Changing an antibody Fv against a bacterial iron-molybdenum cofactor biosynthesis domain

The target is a bacterial dinitrogenase iron-molybdenum cofactor biosynthesis domain-containing protein.

Target sequence: MKIAIPLFKERVSPHFGSSSRLLLVETNGRKISQEAKWEVGAGSPVEMARRLVDLGVEKLICGGIQSYCKEWLIKKGLIVVDNQKGAAEEIIRNLLQSER

Starting Fv, with the heavy chain (HC) and light chain (LC) each numbered sequentially: VH: EVKLQESGAELVKPGASVKLSCKASGYTSTDSYMDWVKQRPGQGLEWIGNIYLRTGKTNYNEKFKNKATLTVDTSSSTAYMQLSSLTSDDSAVYYCARDYFDDDEDDIFALVFWGQGTSVTVSS VL: DIVMTQSQKFMSTSVGDRVSITCKASQNVNDHVSWYQQKPGKSPKPLIYWASSRLTGVPDRFTGSRSGTDFTLTISNVQSEDLADYFCEQENGDKGTFGAGTKLELK

Co-folded model of the target and the binder:
């Protein structure tokens, strides 16, 4: 599963689309198979949403997101887990531990 | 009580190196950055760089990339800054500062906690 | 590197006045700008983060605002304890940059 988390200072960005960095995690069962941090330019929520689709992201874990972006991403087949906060790596670790 | 305790004042000769310390107590989470800031007498604040306490990842102001080296010892909750090849331009007060993140509150992305500052004086 | 420009080094005011301290970013930094107050011999303290969010305990006479790359700290009804140095700072990524500061003084 390919998971994306918009970052600010290694934490979940409080605002979707204002982040300059993405954490991209690819999972295989309960294990992380790949992890990368990708720098993105300053942009808009629409540009970030489009990038997630183009990257083949399946799950977005984010902070605040406007409803039009969330709805569009869901229509594109993404699972959107919004209103999250804290250290991004801790969130991923906890997610993998709760699987199955 | 959250506290950042910086090391004591330094009087050093040109060309030498110095290693400053910043010890955290009352808030020992490693899931944030420690920032370092320079202030010369009567002048403004200059951002030197930061270090992520969990991983030791660093970011530097290009002006300080060849001057400052940031490290962390997570077992002692202590961050360090080494200043090399000291000149009179390095005479300043040096602050450590960090964000504070509470599990029960929204994240606040500002330098909420500051050390008292370490004075470095470079004299010939 | 991103430059934060505070064009006024000094501003003179009187108690009860309204003052605005400005800061301009050299490029788009989103709303990732904070404002710090520093009194003589003291460490800086944050007043505003993310352009307009006030920290707990900061009086509501302090307001932050943004127009594009222009950022403003406004102090309404200035009090004598507000006489200090004020710095803007951007963190639109992993690197920060301070403005040069603005000293608020009595007339």
């Amino acid at each position: 599963m390919k998971i994306a988390i918009p970052l600010f200072k290694e934490r979940v960005s409080p605002h979707f689309g204002s982040s300059s960095r993405l954490l991209l995690v690819e999972t295989n069962g309960r294990k992380i198979s790949q992890e990368a941090k990708w720098e993105v330019g300053a942009g808009s929520p629409v540009e970030m949403a489009r990038r997630l689709v183009d990257l083949g992201v399946e799950k977005l874990i984010c902070g605040g997101i406007q409803s039009y972006c969330k709805e569009w991403l869901i229509k594109k087949g993404l699972i959107v887990v919004d209103n999250q906060k804290g250290a991004a790596e801790e969130i991923i670790r906890n997610l993998l531990q709760s699987e199955r | 009580e959250v506290k950042l305790q910086e090391s004591g004042a330094e009087l050093v000769k040109p060309g030498a190196s110095v290693k400053l310390s910043c010890k955290a107590s009352g808030y020992t989470s490693t899931d944030s950055y420690m920032d370092w800031v320079k202030q010369r007498p009567g002048q403004g604040l200059e951002w030197i760089g930061n270090i992520y306490l969990r991983t030791g990842k660093t970011n530097y102001n290009e002006k300080f990339k060849n001057k400052a080296t940031l490290t962390v010892d997570t077992s002692s909750s202590t961050a360090y800054m080494q200043l090399s090849s000291l000149t009179s331009d390095d005479s300043a007060v040096y602050y450590c500062a960090r964000d504070y993140f509470d599990d029960d509150e929204d994240d606040i992305f500002a330098l909420v906690f500051w050390g008292q500052g370490t004075s470095v004086t470079v004299s010939s | 590197d991103i430059v934060m420009t505070q064009s006024q080094k000094f501003m003179s005011t009187s108690v009860g006045d309204r003052v605005s301290i400005t800061c301009k970013a050299s490029q788009n930094v989103n709303d990732h700008v904070s404002w710090y107050q520093q009194k003589p011999g003291k460490s800086p303290k944050p007043l505003i983060y993310w352009a307009s969010s006030r920290l707990t305990g900061v009086p509501d006479r302090f307001t932050g605002s943004r127009s594009g790359t222009d950022f403003t700290l406004t102090i309404s009804n200035v009090q004598s304890e507000d006489l200090a140095d004020y710095f803007c700072e951007q963190e639109n990524g992993d690197k920060g940059t301070f403005g040069a500061g603005t000293k608020l003084e009595l007339k």

All structures and binding effects here are computed, and would need confirming by experiment.

The first step changes HC Tyr52 to Ile and HC Glu105 to Tyr. The tyrosine rests against target Glu10, and the glutamate makes a backbone hydrogen bond to target Lys85. The pair is predicted to render the binder far less sticky toward the target. No reliable bound structure emerges, and the two effects cannot be separated. The starting design remains the parent sequence, the best so far on which each step builds.

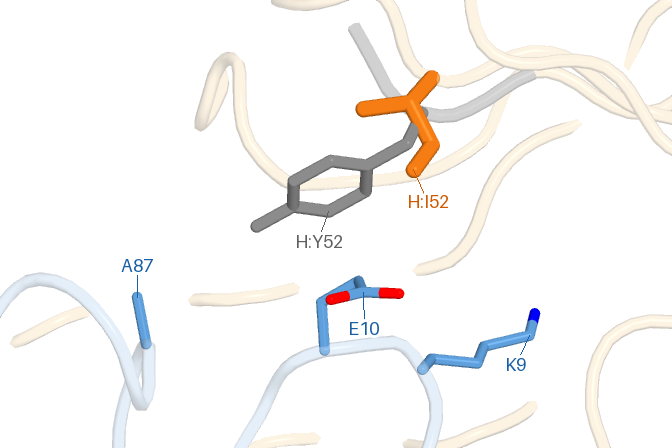
HC Tyr52 to Ile, with the old side chain gray, the new one orange, and target Lys9, Glu10 and Ala87 blue. Dashes in these pictures mark polar contacts in a single prediction; the text counts only contacts that most of the models share.

Step 2 changes HC Tyr33 to Thr. This tyrosine lies against target Lys9 and Glu10 and hydrogen bonds to the latter. As modeled, the change appears to impair binding, and it is dropped. The variant cannot be placed with confidence, but threonine is plausibly too short to cover what the ring covers.

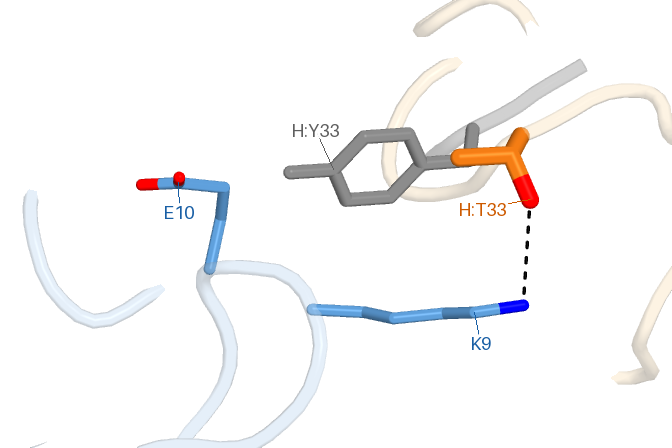
HC Tyr33 to Thr, beside target Lys9 and Glu10.

Step 3 changes LC His32, which touches target Phe8, to Ser. Benchmarked against the parent sequence, the variant ranks about equally for predicted binding. Serine still meets target Phe8, suggesting that the ring is dispensable. Elsewhere, HC Arg54 pairs with target Glu89, LC Trp50 reaches target Ser18, and LC Gly93 makes a backbone hydrogen bond to target Ser20, with no net benefit. The histidine stays.

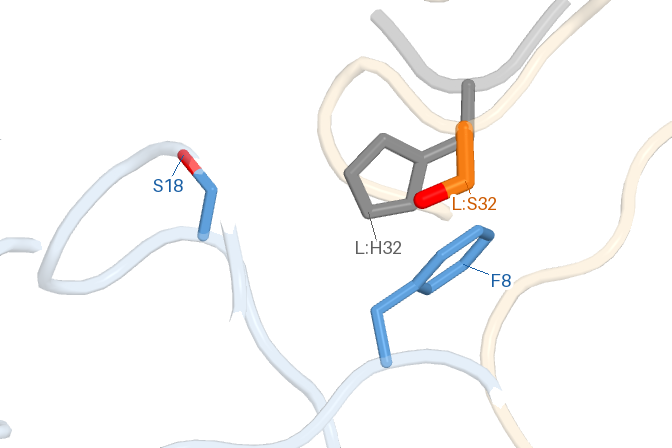
LC His32 to Ser, near target Phe8 and Ser18.

Step 4 changes HC Asp31 to Tyr. The aspartate makes a backbone hydrogen bond to target Arg11, touches target Ala87 and sits near the like charge of target Glu90. The variant's predicted affinity rises above that of the parent sequence. Tyrosine keeps both contacts, lies against target Glu89 and Glu90, and hydrogen bonds to target Arg93, while HC Arg54 gains a salt bridge to target Glu89. The likely benefit is less repulsion and more coverage of this helix. The change is carried forward.

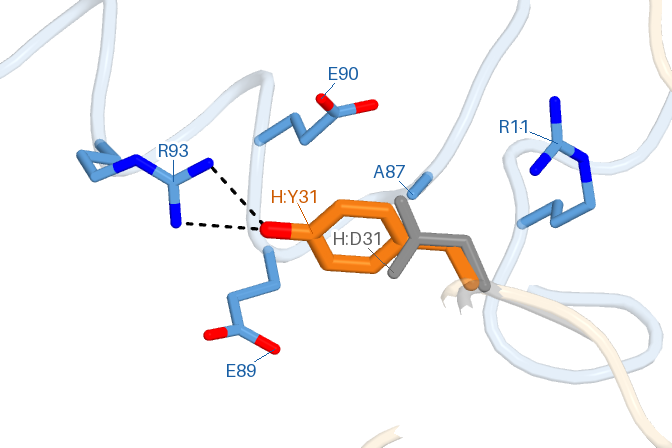
HC Asp31 to Tyr, with target Arg11, Ala87, Glu89, Glu90 and Arg93.

Step 5 changes HC Tyr31, on that helix, to Ser, and HC Asp103, which makes a backbone hydrogen bond to target Lys85, to Gln. Together they render the binder less sticky in the prediction and are dropped. Both backbone bonds survive, and serine hydrogen bonds to target Glu90, but the ring's packing and its bond to target Arg93 vanish. That loss is a plausible cause, though the glutamine may contribute.

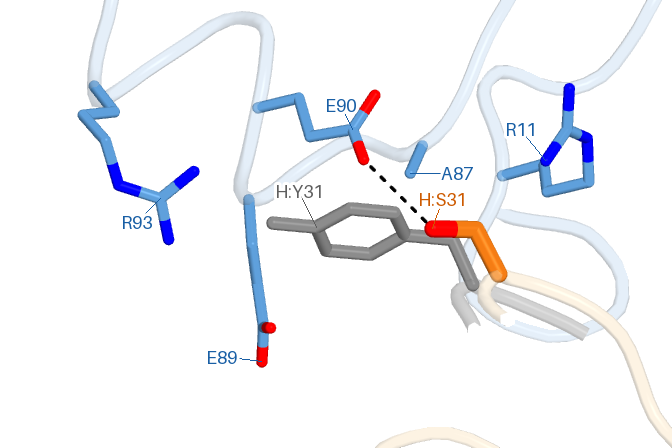
HC Tyr31 to Ser, with target Arg11, Ala87, Glu89, Glu90 and Arg93.

Step 6 changes LC Glu91 to Asp. The glutamate touches target Lys9 and forms a salt bridge with it. In the model this appears to impair binding, so glutamate stays. Aspartate still touches the lysine but loses the bridge. In these surroundings, a side chain one carbon shorter seems to place its charge less well.

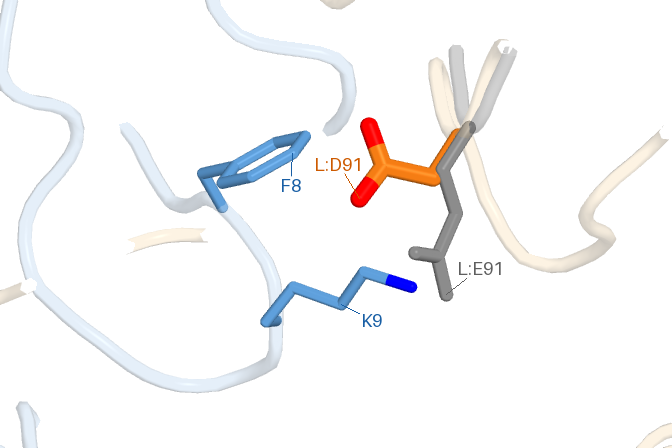
LC Glu91 to Asp, beside target Phe8 and Lys9.

Step 7 changes HC Tyr52, resting on target Glu10, to Asn. Against the parent sequence, the variant ranks far lower for predicted binding and is discarded. There is no trustworthy complex to inspect. Still, this single change suggests that the tyrosine matters more than its one contact implies, and its loss could also account for the first step.

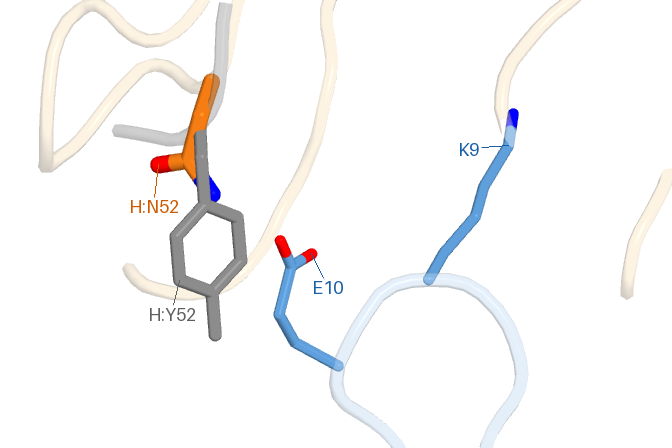
HC Tyr52 to Asn, near target Lys9 and Glu10.

Step 8 changes HC Phe101 to Ile and LC His32 to Tyr. The old residues touch target Arg11 and Phe8, respectively. Predicted affinity sinks below that of the parent sequence, and neither is kept. Both contacts persist and the tyrosine adds one with target Ser18, so the contacts do not explain the decline.

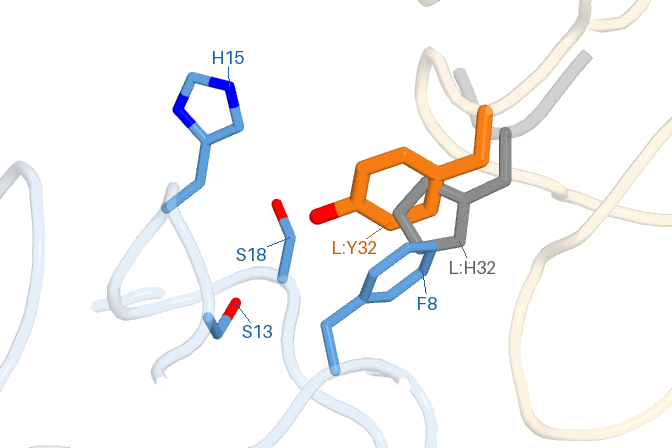
LC His32 to Tyr, among target Phe8, Ser13, His15 and Ser18.

Step 9 changes HC Tyr33 to Trp and LC Gly93 to Tyr. The old tyrosine covers target Lys9 and Glu10, while the glycine only grazes target Phe8 and Ser20. The pair is predicted to make the binder stickier. Tryptophan keeps the packing and trades the hydrogen bond to target Glu10 for one to the backbone of target Lys9. LC Tyr93 settles against target Ser20 with a backbone hydrogen bond, and LC Asp94 now touches target Lys9 and bonds to its backbone. Larger rings probably fill the interface better, though neither can be credited alone. Both join the parent sequence.

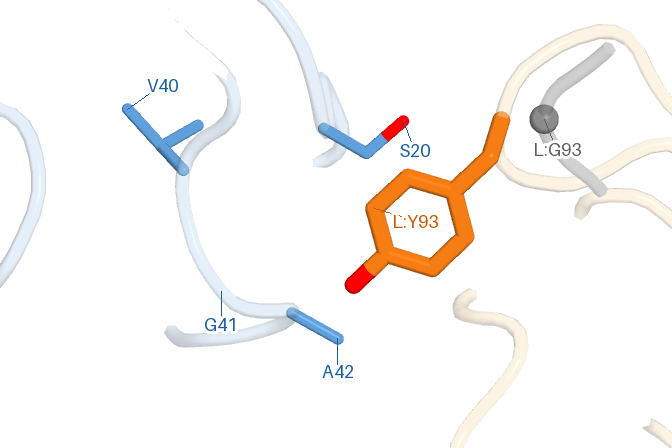
LC Gly93 to Tyr, with target Ser20, Val40, Gly41 and Ala42.

Step 10 changes HC Phe109 to Val. This ring nestles among target Phe8, Lys9, Arg11 and Pro14. The modeled change appears to impair binding severely and is dropped. Valine reaches only target Phe8, and HC Tyr31 loses its hold on target Glu89 and Arg93. The ring probably acts as an anchor that also helps seat other loops.

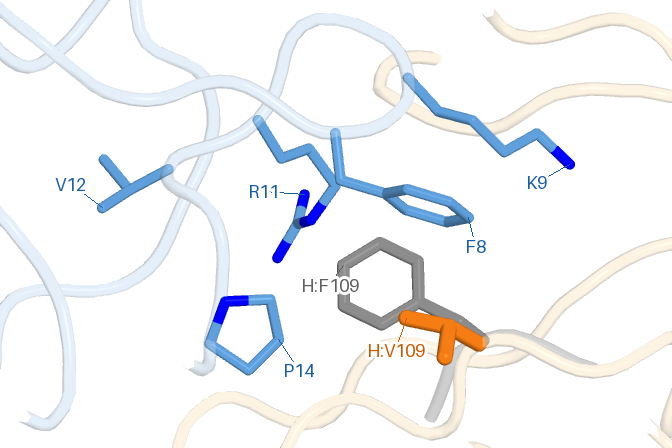
HC Phe109 to Val, among target Phe8, Lys9, Arg11, Val12 and Pro14.

Step 11 changes HC Lys57 to Arg. The lysine forms a salt bridge with target Glu10, close to the positive charge of target Arg21. The variant ranks about level with the parent sequence for predicted binding. Arginine keeps both relationships and also approaches target Lys37, another like charge. Either base seems adequate, and lysine stays.

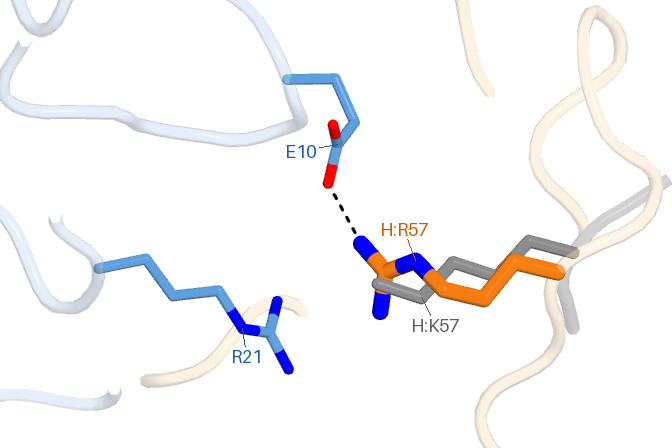
HC Lys57 to Arg, near target Glu10 and Arg21.

Step 12 changes LC Asp94 to Ser. Although near the negative target Glu10, the aspartate pairs with target Arg21, touches target Lys9 and hydrogen bonds to its backbone. Affinity is expected to fall below that of the parent sequence. Serine makes no lasting contact, and LC Tyr93 loses its backbone bond to target Ser20, though LC Glu91 gains packing against target Lys9. The aspartate's interactions apparently outweigh its repulsion, and it stays.

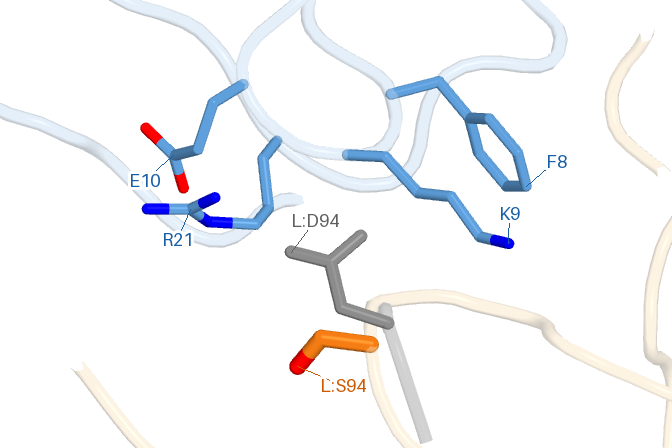
LC Asp94 to Ser, with target Phe8, Lys9, Glu10 and Arg21.

Step 13 changes LC Asn92, which hydrogen bonds to target Ser20, to Phe. In the prediction, this renders the binder stickier. Phenylalanine spreads over target Ser19, Ser20, Gly41 and Ala42, and makes a backbone hydrogen bond to target Ser20. Such small residues probably leave a shallow surface that a flat ring can cover. The change is carried forward.

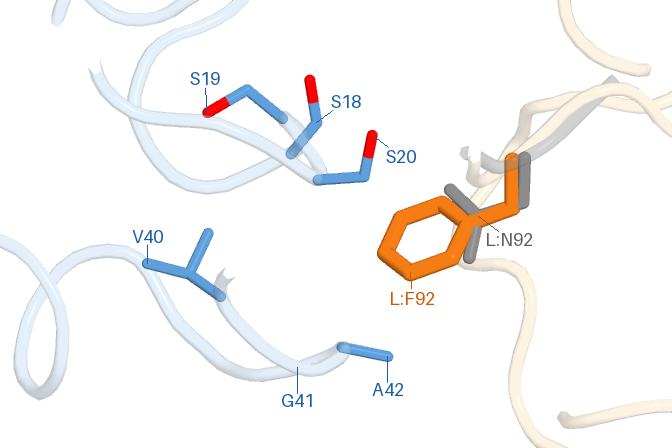
LC Asn92 to Phe, beside target Ser18 through Ser20 and Val40 through Ala42.

Step 14 changes HC Tyr31 back to Asp, replacing the ring that contacts target Ala87, Glu89, Glu90 and Arg93. The reversal appears to impair modeled binding, so tyrosine stays. Aspartate touches only target Ala87, lacks the backbone bond to target Arg11 and again faces target Glu90. This supports the earlier reading that an acid suits this spot poorly.

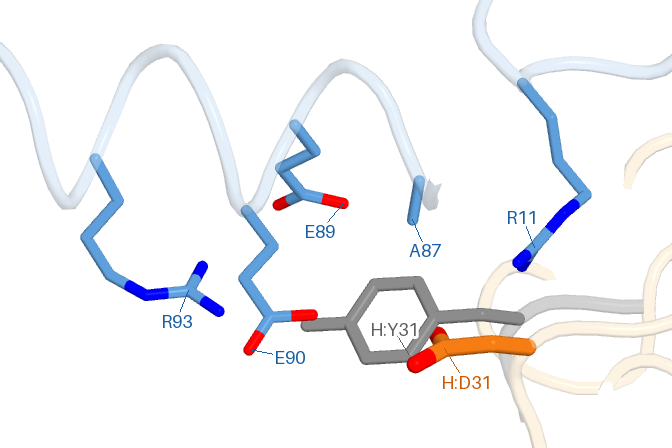
HC Tyr31 to Asp, with target Arg11, Ala87, Glu89, Glu90 and Arg93.

Step 15 changes HC Phe101 to Ser and HC Phe109 to Leu. Both rings touch target Arg11, and the second also meets target Phe8, Lys9 and Pro14. Compared with the parent sequence, the variant ranks lower for predicted binding and is dropped. Serine has no stable contact, and leucine keeps only target Phe8 and Pro14. HC Asp102 and HC Asp103 lose their backbone bonds to target Lys85, while HC Asp35 gains a salt bridge to target Lys9. Reduced packing is the likely cause, with each change's share unknown.

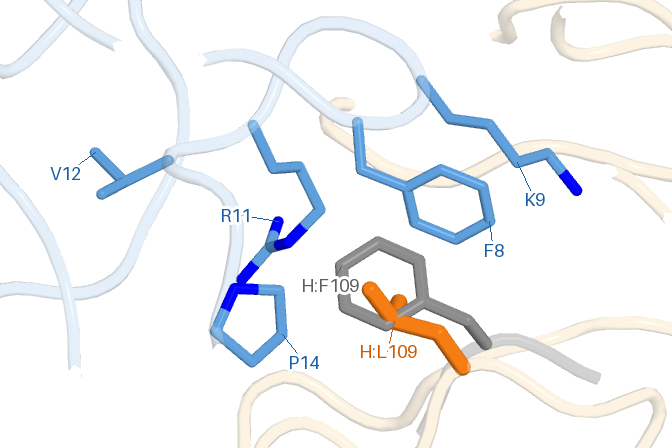
HC Phe109 to Leu, among target Phe8, Lys9, Arg11, Val12 and Pro14.

Step 16 changes HC Thr55 to Ser and HC Val112 to Ala. Neither old residue consistently touches the target. Computed affinity sinks below that of the parent sequence, and both changes are discarded. The new residues make no regular contact either, but HC Asp103 loses its bond to target Lys85 and HC Phe109 slips off target Lys9, while HC Asp107 pairs with target Lys85. An indirect effect on loop shape is possible.

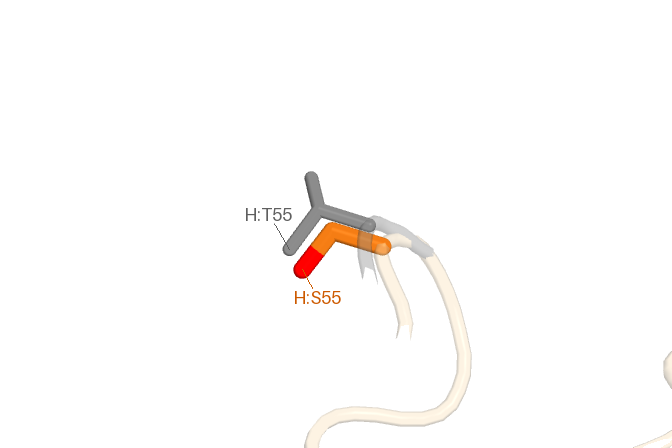
HC Thr55 to Ser, with no target residue close enough to show.

Step 17 changes LC Ser53 to Lys and LC Glu91 to Asp. The serine has no regular target partner, while the glutamate touches target Phe8 and pairs with target Lys9. The binder is predicted to be about as sticky as before, and neither change is kept. Lysine finds no stable partner. Aspartate touches both target residues and, unlike in step 6, holds the salt bridge, perhaps because its surroundings have changed.

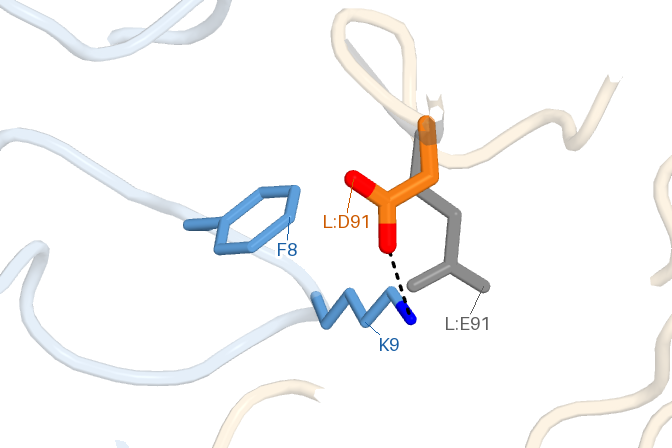
LC Glu91 to Asp, beside target Phe8 and Lys9.

Step 18 changes only LC Ser53, with no persistent target contact, to Lys. As modeled, it appears to leave binding essentially unaffected and is not kept. Lysine here hydrogen bonds to target His15, but a bond from a flexible side chain may gain little over contact with water.

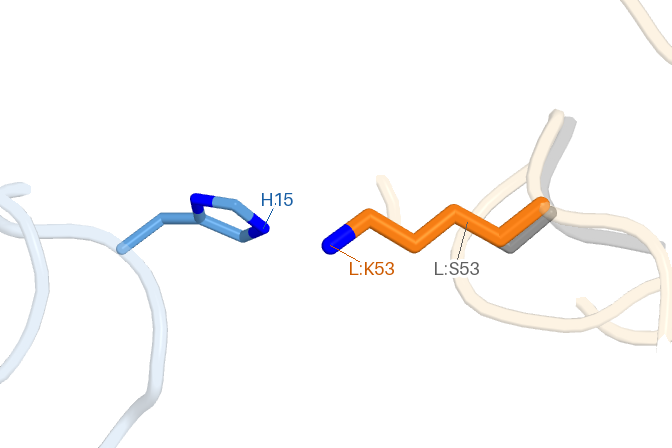
LC Ser53 to Lys, near target His15.

The best design overall is the one from step 13, carrying HC Asp31 to Tyr, HC Tyr33 to Trp, LC Asn92 to Phe and LC Gly93 to Tyr. It ranks far above the start for predicted binding, with moderate confidence in the modeled interface.

Final sequence: VH: EVKLQESGAELVKPGASVKLSCKASGYTSTYSWMDWVKQRPGQGLEWIGNIYLRTGKTNYNEKFKNKATLTVDTSSSTAYMQLSSLTSDDSAVYYCARDYFDDDEDDIFALVFWGQGTSVTVSS VL: DIVMTQSQKFMSTSVGDRVSITCKASQNVNDHVSWYQQKPGKSPKPLIYWASSRLTGVPDRFTGSRSGTDFTLTISNVQSEDLADYFCEQEFYDKGTFGAGTKLELK

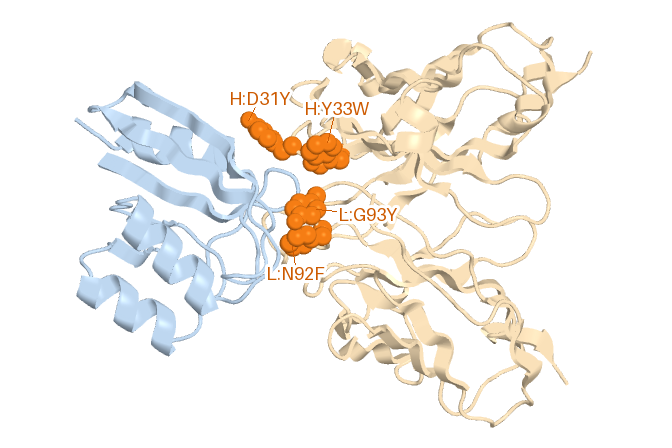
The whole final complex, with the target pale blue, the binder pale orange and the side chains that differ from the start as orange spheres.

Against this target, the predictions mainly favor well-placed aromatic side chains. These are HC Phe109 among target Phe8, Lys9, Arg11 and Pro14, HC Tyr52 on target Glu10, HC Tyr31 on the helix bearing target Glu89 and Glu90, and LC Phe92 over the small residues around target Ser20. They also favor a large ring at HC position 33, where tryptophan's gain is seen only together with LC Tyr93.

Around these rings, they favor complementary charges: an acid at LC position 91 that can reach target Lys9, LC Asp94 for target Arg21, and either lysine or arginine at HC position 57 for target Glu10. Serine at LC position 32 and lysine at LC position 53 are tolerated without gain. The predictions argue against shrinking the anchoring rings, placing an acid beside target Glu90, or assuming that residues without target contacts can be trimmed freely.